# Reading an antibody interface on Hfq

Hfq is a bacterial RNA-binding protein, and the version targeted here comes from Bacillota.

Target sequence: MKQSVNIQDQFLNQLRKDGTGVTVFLLNGFQLRGQIKGFDNFTVLFESEGKQQLVYKHAISTFSPQRNVQIDLEGQQ

The binder is an antibody Fv with a heavy and a light chain.

Starting design: VH: QVQLQQPGAELVKPGASVKLSCKASGYTFTSGWMHWVKQRPGRGLEWIGRIYPEDGEVKYNEKFKSKATLTVDKPSSTAYMQLSSLTSEDSAVYYCARGDEWDASNLQYWGQGTTVTVSS VL: QAVVTQESALTTSPGETVTLTCRSSTGAVTDNHAVNWVQEKPDHLFTGLIGGTSERFPGVPARFSGSLIGNKAALTITGAQTEDEAIYFCALYYNGAFVFGGGTKLTVL

This is the structural model for those sequences.
Amino acid sequence: MKQSVNIQDQFLNQLRKDGTGVTVFLLNGFQLRGQIKGFDNFTVLFESEGKQQLVYKHAISTFSPQRNVQIDLEGQQ
Amino acid sequence: QVQLQQPGAELVKPGASVKLSCKASGYTFTSGWMHWVKQRPGRGLEWIGRIYPEDGEVKYNEKFKSKATLTVDKPSSTAYMQLSSLTSEDSAVYYCARGDEWDASNLQYWGQGTTVTVSS
Amino acid sequence: QAVVTQESALTTSPGETVTLTCRSSTGAVTDNHAVNWVQEKPDHLFTGLIGGTSERFPGVPARFSGSLIGNKAALTITGAQTEDEAIYFCALYYNGAFVFGGGTKLTVL
């Protein structure tokens, strides 16, 4: 039985595990720079300059990581 | 100005433990990763691990997972590394290092290093 | 675990351009390795020069530049100065961890 791939979960979890800095572009035009410390289906726990922010995923336009994220898409069929 | 202050030397006996300190100043201690690095003559540099001071999250080089424990004290802006069950292989200079950015991949600022000597 | 290899020693002269290289045993070095270049001067004085493969840290002289050449990372010193005599380490950041090269002793005569 083949594993399904969740691109969002792999992307966010890899950024968190590697400590990769991320710029989050919000739909309202604001930007946040910092660390992804956790996430669930609806939110991302984000840390910037010693402060935590719970960011709702529906308010996010893009994640712009400092480096490319290696994602395993081979299980996708 | 970012500064990482480390004690110059520690003389310890085999089998004991030592707790090395790295006092940070000139930046927001809780934002950004602190790294620890080991240097022995002829062995180059080895990355030991990193800690995120705000929440204490750590990542270790597997080689050091049973040897080193990384912690922080946020009120004093001080990172610590405890080395346990010391042997002559642990005699080295140990550095703390970090960037002034929030990304874990920068080794911009370095402490002066603590020379640990393990002798009977 | 990757083995990161650097020239053990290089000699240059003041005013010359010298290039140090950094190779990985596991394949090509890329921007995703976020290569750091670090300078060690006598009595354990370490200073970061380059992060993210090519980004000079603030305050680092412009004569230092980082790049990728073929499958390797490179540190180029354009117009070397006598104070550039030091040991230079590269560090690759991969899977959330650093691996250091063995260091290059640069002599400036």

The site on Hfq takes in helix residues Arg16 to Asp18, the loop from Gly19 to Gly21, strand residues including Arg33, Gln35, Lys37 and Glu47, and loops around Glu49 and Arg67. Numbering is sequential along each chain and follows no antibody scheme. All structures and changes in binding described here are computed by a model, not measured.

## Light Asp31Gly/Asn32Ala

What happens when two polar side chains in CDR-L1 are trimmed away? The mutant comes out far behind the starting design in the prediction. Both original residues graze target Arg67, and light Asn32 also brushes target Asn68 and Gln70. The mutant cannot be placed reliably on Hfq, which such faint contacts do not explain.

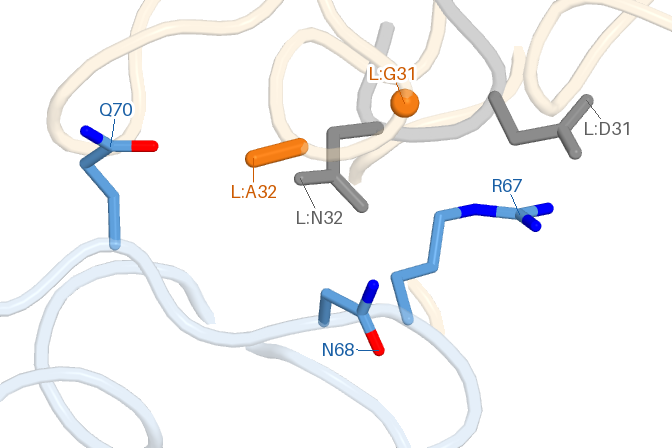
Light Asp31Gly/Asn32Ala, with old side chains in gray, new ones in orange, and target Arg67, Asn68 and Gln70 in blue. The close-ups each come from a single predicted structure, whose polar contacts are dashed; the text counts only contacts that most of the models share.

## Heavy Trp33Gln/Ser105Asp

How does the design fare with glutamine in CDR-H1 and aspartate in CDR-H3? The predicted effect is strongly negative. Heavy Trp33 rests against target Gly19 and Gln35 and hydrogen-bonds to the latter, while heavy Ser105 bonds to target Arg67. No dependable pose emerges. Losing the broad indole ring may matter, but neither replacement is tested alone.

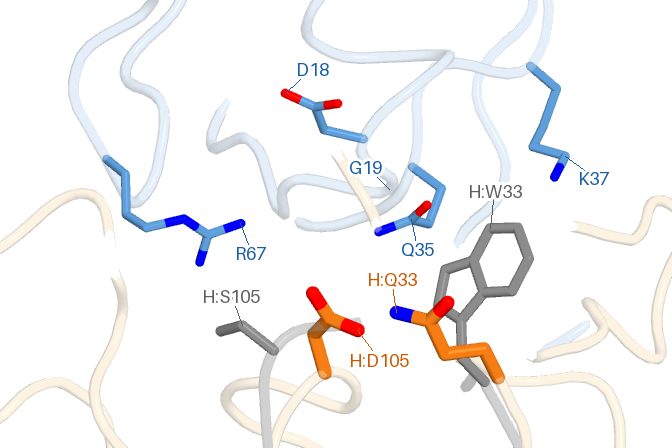
Heavy Trp33Gln/Ser105Asp laid onto the earlier pose, beside target Gly19, Gln35 and Arg67.

## Heavy Arg50Gln/Ala104Asn

What do amide side chains bring to CDR-H2 and CDR-H3? This mutant comes out level in the prediction and is not kept. In a different pose, heavy Gln50 lacks the arginine's hydrogen bond to the target Lys17 backbone. Heavy Asn104 bonds there instead, and its packing and backbone bond move from target Gly19 to Asp18. Gains and losses may cancel.

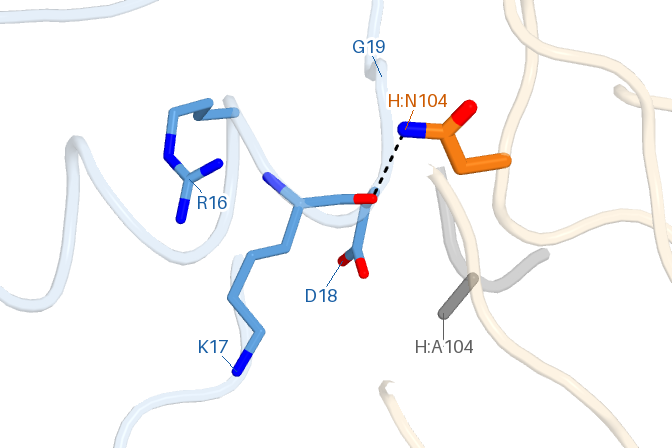
Heavy Ala104Asn near target Lys17, Asp18 and Gly19, with the old binder laid onto the new pose.

## Heavy Glu57His and light Asn95Phe

Suppose CDR-H2 and CDR-L3 each receive an aromatic ring: what follows? The design falls far behind in the prediction. Heavy Glu57 forms salt bridges with target Arg16 and Lys37, whereas light Asn95 only skims target Asp18. Without a trustworthy structure for the mutant, the cause stays open.

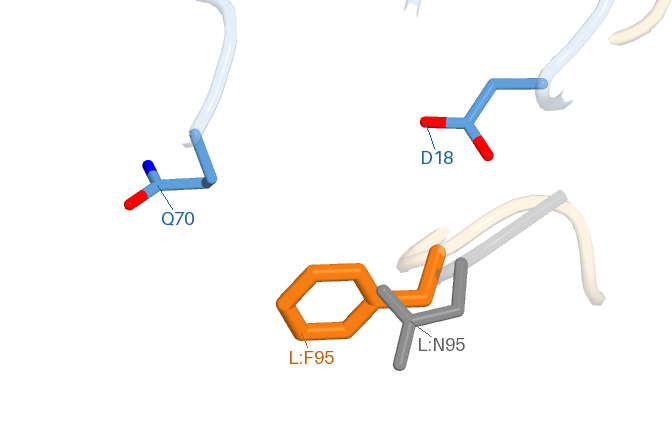
Light Asn95Phe with target Asp18 and Gln70.

## Heavy Trp102Phe and light Asn32Ser

What comes of a smaller ring in CDR-H3 and serine in CDR-L1? The predicted effect is negative. Heavy Trp102 lies across target Gly21, Val22, Arg33, Gly34 and Gln66, but here phenylalanine retains only the backbone hydrogen bond to target Gln35. Light Ser32 just reaches target Arg67, and heavy Ser31 leaves target Glu49. Reduced packing is a plausible cause.

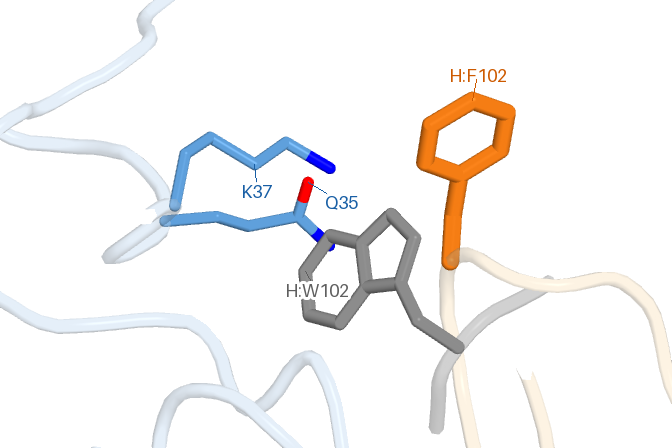
Heavy Trp102Phe near target Gln35 and Lys37, with the old binder laid onto the new pose.

## Heavy Tyr52Thr/Ser105Glu

Where does threonine in CDR-H2, paired with glutamate in CDR-H3, leave the design? It lands far behind in the prediction, with no reliable pose. Heavy Tyr52 sits against target Gln35, Lys37 and Glu47 and hydrogen-bonds to that glutamate. Threonine is probably too short to do the same, although the heavy Ser105 hydroxyl that bonds to target Arg67 also goes.

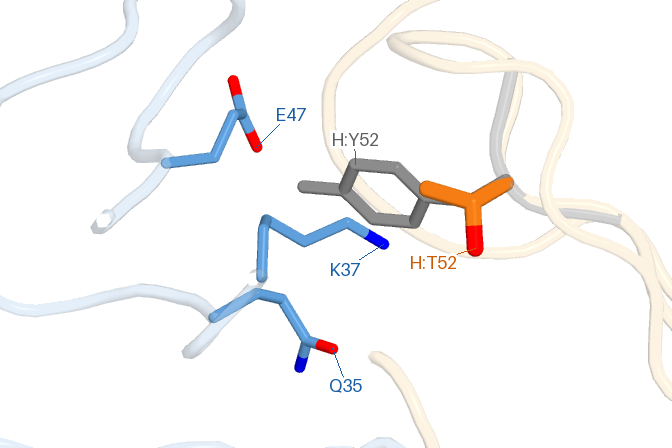
Heavy Tyr52Thr laid onto the earlier pose, beside target Gln35, Lys37 and Glu47.

## Heavy Tyr52Ser/Asp103Asn

And if that tyrosine becomes serine while a CDR-H3 acid becomes its amide? The predicted effect is large and negative. Heavy Asp103 nestles against target Thr20, Gly21 and Gln66, bonds to that glycine's backbone and forms a salt bridge with target Arg67. The mutant's placement is uncertain, but asparagine cannot supply the charge, nor serine the ring, so either could contribute.

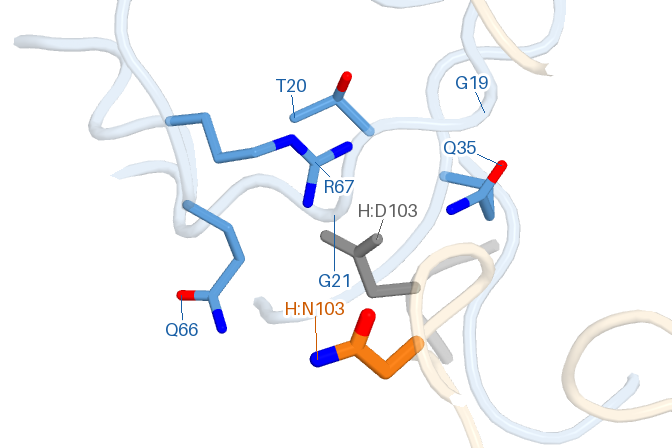
Heavy Asp103Asn laid onto the earlier pose, among target Thr20, Gly21, Gln66 and Arg67.

## Heavy Asp55Trp and light Tyr93Asp

What if CDR-H2 trades an acid for an aromatic and CDR-L3 does the reverse? The mutant comes out far behind in the prediction and finds no convincing pose. Heavy Asp55 ordinarily pairs with target Lys37, and light Tyr93 hydrogen-bonds to the target Asp18 backbone. Both bonding groups disappear, and the new aspartate might also repel target Asp18.

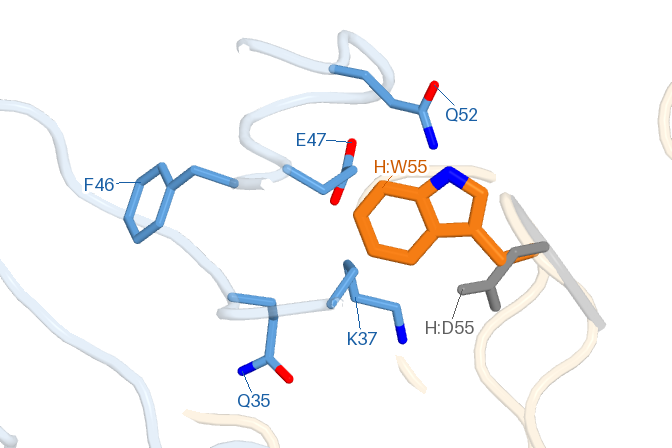
Heavy Asp55Trp laid onto the earlier pose, near target Gln35, Lys37 and Glu47.

## Heavy Lys59Tyr and light Tyr93Lys

How does exchanging lysine and tyrosine between CDR-H2 and CDR-L3 turn out? Its predicted effect is strongly negative. Heavy Lys59 hardly meets target Lys17, so losing light Tyr93 and its bond to target Asp18 may be the greater disturbance. No firm pose is available to check that inference.

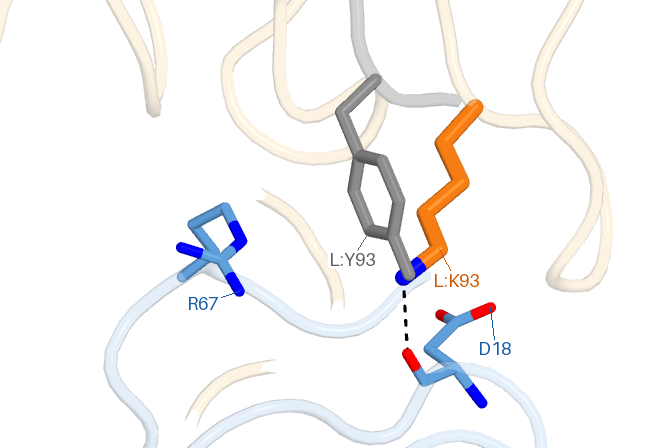
Light Tyr93Lys with target Asp18 and Arg67.

## Heavy Trp102Phe/Asn106Tyr

What happens when the CDR-H3 phenylalanine is paired with a tyrosine in the same loop? This mutant comes out ahead in the prediction and replaces the starting design as the running best. Heavy Phe102 covers less than tryptophan but keeps target Gly21, Arg33 and Gly34, plus the backbone bond to target Gln35. Heavy Tyr106 grazes target Gln66, where asparagine has no steady contact.

The phenylalanine packs here as it does not alongside light Ser32, suggesting that its value depends on the accompanying replacement.

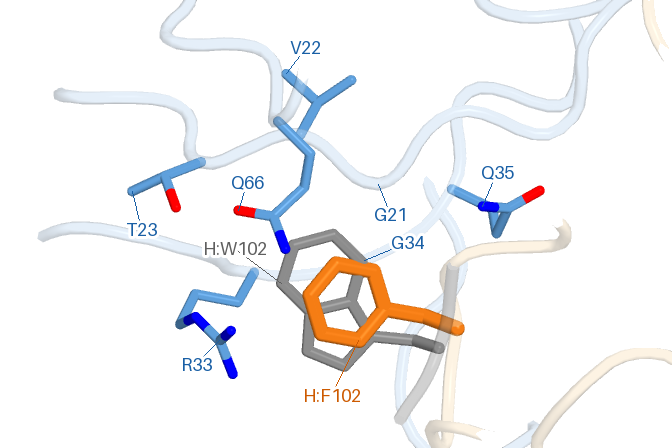
Heavy Trp102Phe among target Gly21, Arg33, Gly34 and Gln35.

## Heavy Glu57Asp/Ala104Gly

What does one carbon fewer do in both CDR-H2 and CDR-H3? The result is far behind the running best in the prediction. Heavy Asp57 loses the salt bridges to target Arg16 and Lys37, and heavy Gly104 loses the packing and backbone bond at target Gly19.

The pose shifts: heavy Arg50 gains a salt bridge with target Asp18, but target Gln35 loses its bond to heavy Trp33 and its packing with heavy Tyr52. The cost may lie in this wider rearrangement.

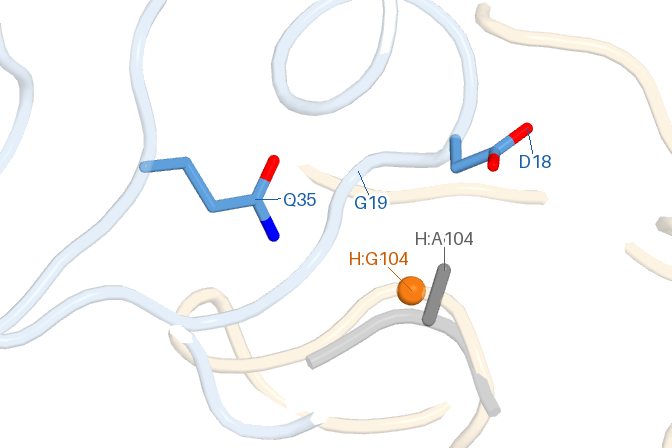
Heavy Ala104Gly beside target Asp18, Gly19 and Gln35.

## Heavy Glu57Trp/Glu101His

How do aromatic rings compare with glutamates in CDR-H2 and CDR-H3? The predicted effect is about neutral, and the running best stands. Heavy Trp57 gives up both salt bridges but leans on target Lys17, while heavy His101 adds packing against target Gln66. Other hydrogen bonds come and go. Apparently those salt bridges can be spared when new contacts compensate.

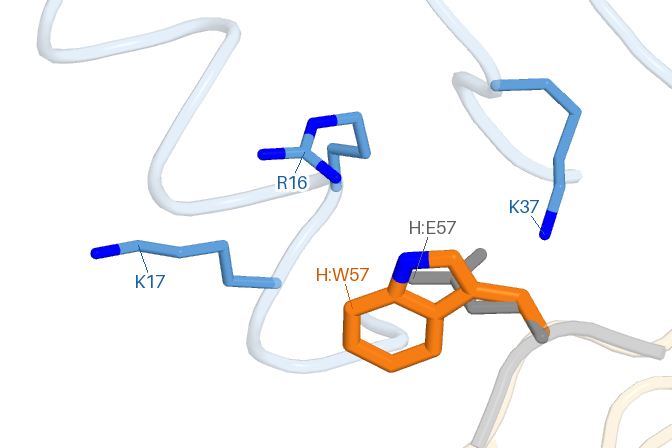
Heavy Glu57Trp with target Arg16, Lys17 and Lys37.

## Heavy Trp33Tyr/Ala104Tyr

What about a new tyrosine in both CDR-H1 and CDR-H3? The pair comes out behind in the prediction. Heavy Tyr33 leaves target Gly19 and Gln35 for Gln14, Lys17 and Asp18. Heavy Tyr104 reaches target Lys37, and its backbone bond moves from target Gly19 to Asp18. The shifted pose costs contacts at heavy Ser31, Arg50 and Tyr52, which may outweigh the new bonds.

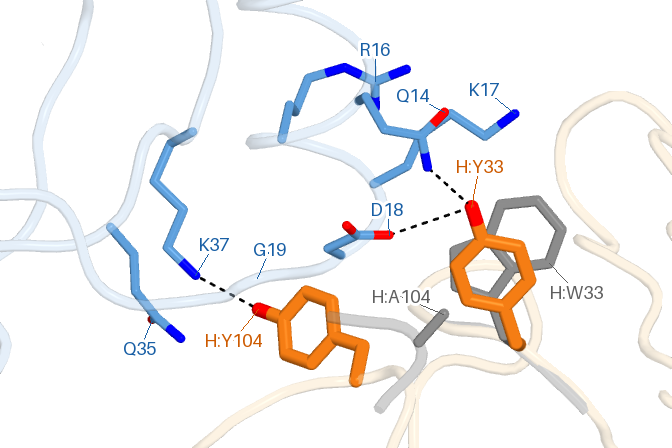
Heavy Trp33Tyr/Ala104Tyr near target Gln14, Lys17, Asp18 and Lys37, with the old binder laid onto the new pose.

## Light Asn32Asp/Gly96Gln

Which way do aspartate in CDR-L1 and glutamine in CDR-L3 move the design? The predicted effect is sharply negative. In the running best, light Asn32 touches target Asn68 and bonds to its backbone, and aspartate preserves both contacts. Light Gln96 presses against target Lys17 and Asp18 but loses glycine's backbone bond to the latter.

Despite new hydrogen bonds elsewhere, heavy Ser31, Tyr52 and Glu54 lose packing. Bulk at light position 96 may unsettle the fit.

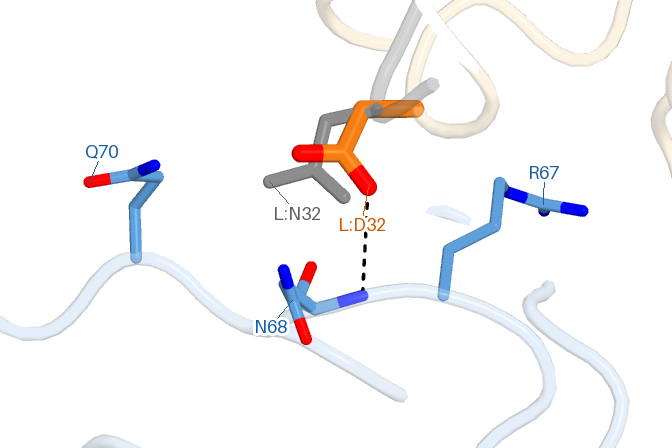
Light Asn32Asp beside target Arg67, Asn68 and Gln70.

## Heavy Glu54Ser and light Asn95Lys

What follows from removing a negative charge in CDR-H2 and adding a positive one in CDR-L3? The mutant moves ahead in the prediction, and both replacements are carried forward. Heavy Glu54 lies against target Glu47, acid beside acid, whereas serine hydrogen-bonds to it. Light Lys95, like asparagine, only brushes target Asp18. Relief of repulsion is a likely explanation, though the lysine's charge may also help.

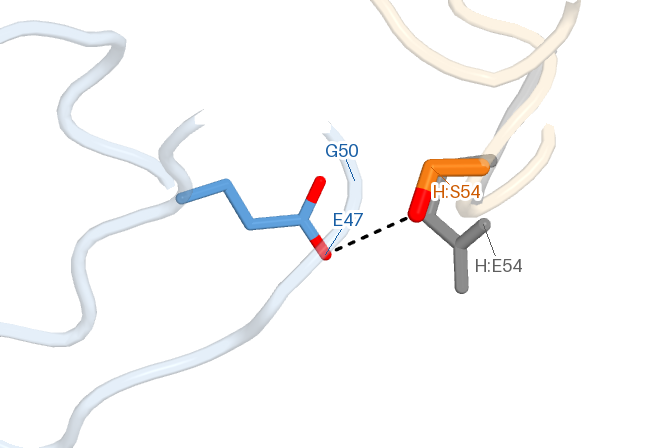
Heavy Glu54Ser with target Glu47 and Gly50.

## Heavy Glu101Pro/Ser105Ala

How does CDR-H3 respond to proline and alanine? The predicted effect is positive, making this the running best. Heavy Pro101 drops a faint contact with target Glu49, and heavy Ala105 loses serine's hydrogen bond to target Arg67. Heavy Asp103 and Tyr106 also lose bonds, to target Gly21 and Gln66 respectively, while heavy Arg50 gains one to the target Asp18 backbone.

These contacts do not explain the gain. Proline might stiffen the loop, or removing an acid near target Glu49 might help.

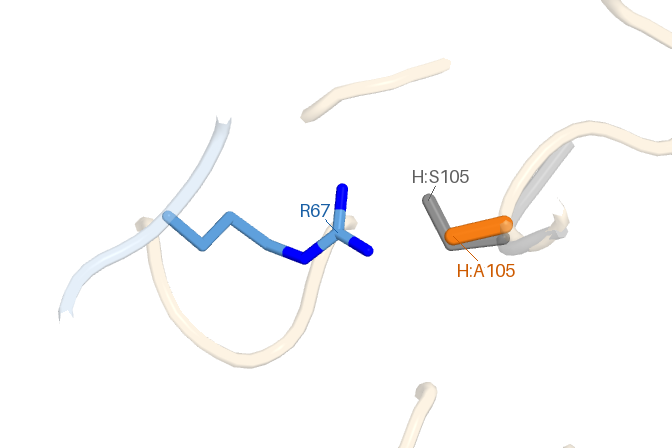
Heavy Ser105Ala beside target Arg67.

## Light Glu55Pro/Gly96Arg

What do proline in CDR-L2 and arginine in CDR-L3 produce? This mutant comes out far behind in the prediction. Light Pro55 loses a glancing contact with target Gln66. Light Arg96 exchanges glycine's backbone bond to target Asp18 for a salt bridge, but sits close to the like charge of target Lys17.

CDR-H3 gains contacts, while heavy Trp33, Arg50 and Glu57 each give up some contact. As with glutamine, crowding at light position 96 is a reasonable but unproven cause.

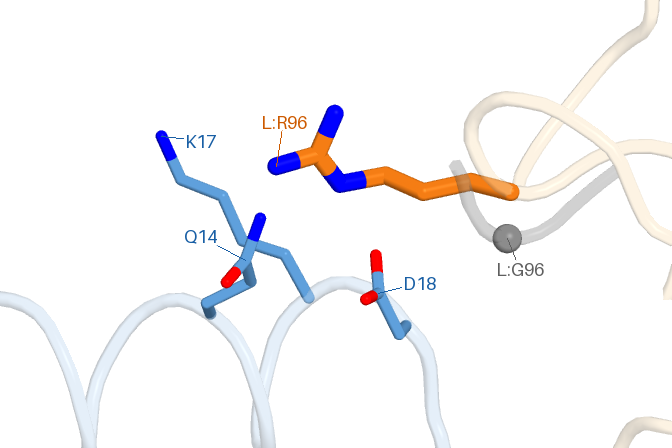
Light Gly96Arg with target Gln14, Lys17 and Asp18.

## Heavy Asp55Leu/Asp103Tyr

What if larger, uncharged residues replace aspartates in CDR-H2 and CDR-H3? The predicted effect is heavily negative, and no credible pose results. Neither leucine nor tyrosine can reproduce the salt bridges to target Lys37 and Arg67, so lost charge pairing may be responsible, perhaps together with added bulk.

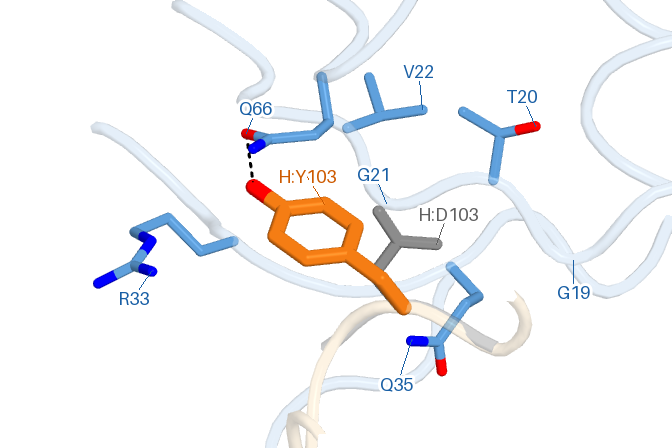
Heavy Asp103Tyr among target Thr20, Gly21, Arg33 and Gln66.

## The final design and what Hfq asks of a binder

The overall best carries heavy Glu54Ser/Glu101Pro/Trp102Phe/Ser105Ala/Asn106Tyr and light Asn95Lys. It comes out far ahead of the start in the prediction, with a confidently modelled interface.

Final sequence: VH: QVQLQQPGAELVKPGASVKLSCKASGYTFTSGWMHWVKQRPGRGLEWIGRIYPSDGEVKYNEKFKSKATLTVDKPSSTAYMQLSSLTSEDSAVYYCARGDPFDAAYLQYWGQGTTVTVSS VL: QAVVTQESALTTSPGETVTLTCRSSTGAVTDNHAVNWVQEKPDHLFTGLIGGTSERFPGVPARFSGSLIGNKAALTITGAQTEDEAIYFCALYYKGAFVFGGGTKLTVL

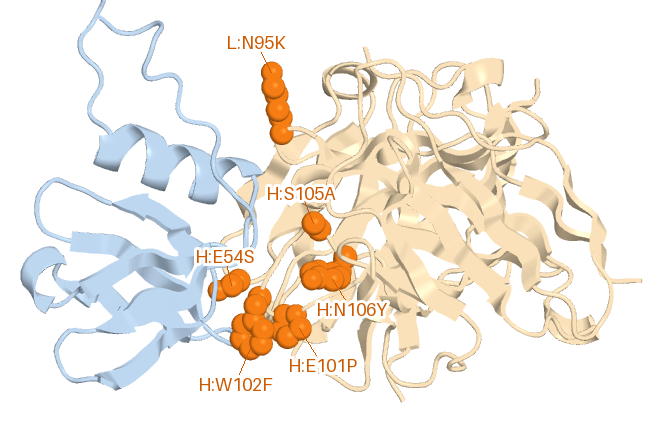
The whole final complex, with Hfq pale blue, the binder pale orange and side chains that differ from the start as orange spheres.

Because replacements come in pairs, lessons about single positions remain inferences. The predictions favor aromatic rings around target Gln35: heavy Trp33, heavy Tyr52, and phenylalanine or tryptophan at heavy position 102. They also favor acids facing positive charges, with heavy Asp55 at target Lys37 and heavy Asp103 at target Arg67. Heavy Glu57 bridges target Arg16 and Lys37, although a mutant with tryptophan there holds level. Opposite target Glu47, a small neutral hydrogen-bond donor such as heavy Ser54 is preferred.

Along target Lys17 to Gly19, the favored design relies on hydrogen bonds involving backbone atoms, made by heavy Arg50 and Ala104 and light Tyr93 and Gly96. Light Asn32 holds the edge at target Asn68. The predictions argue against stripping the central rings, removing the paired aspartates, placing acids beside target acids or enlarging light Gly96, even when the larger side chain makes new contacts of its own.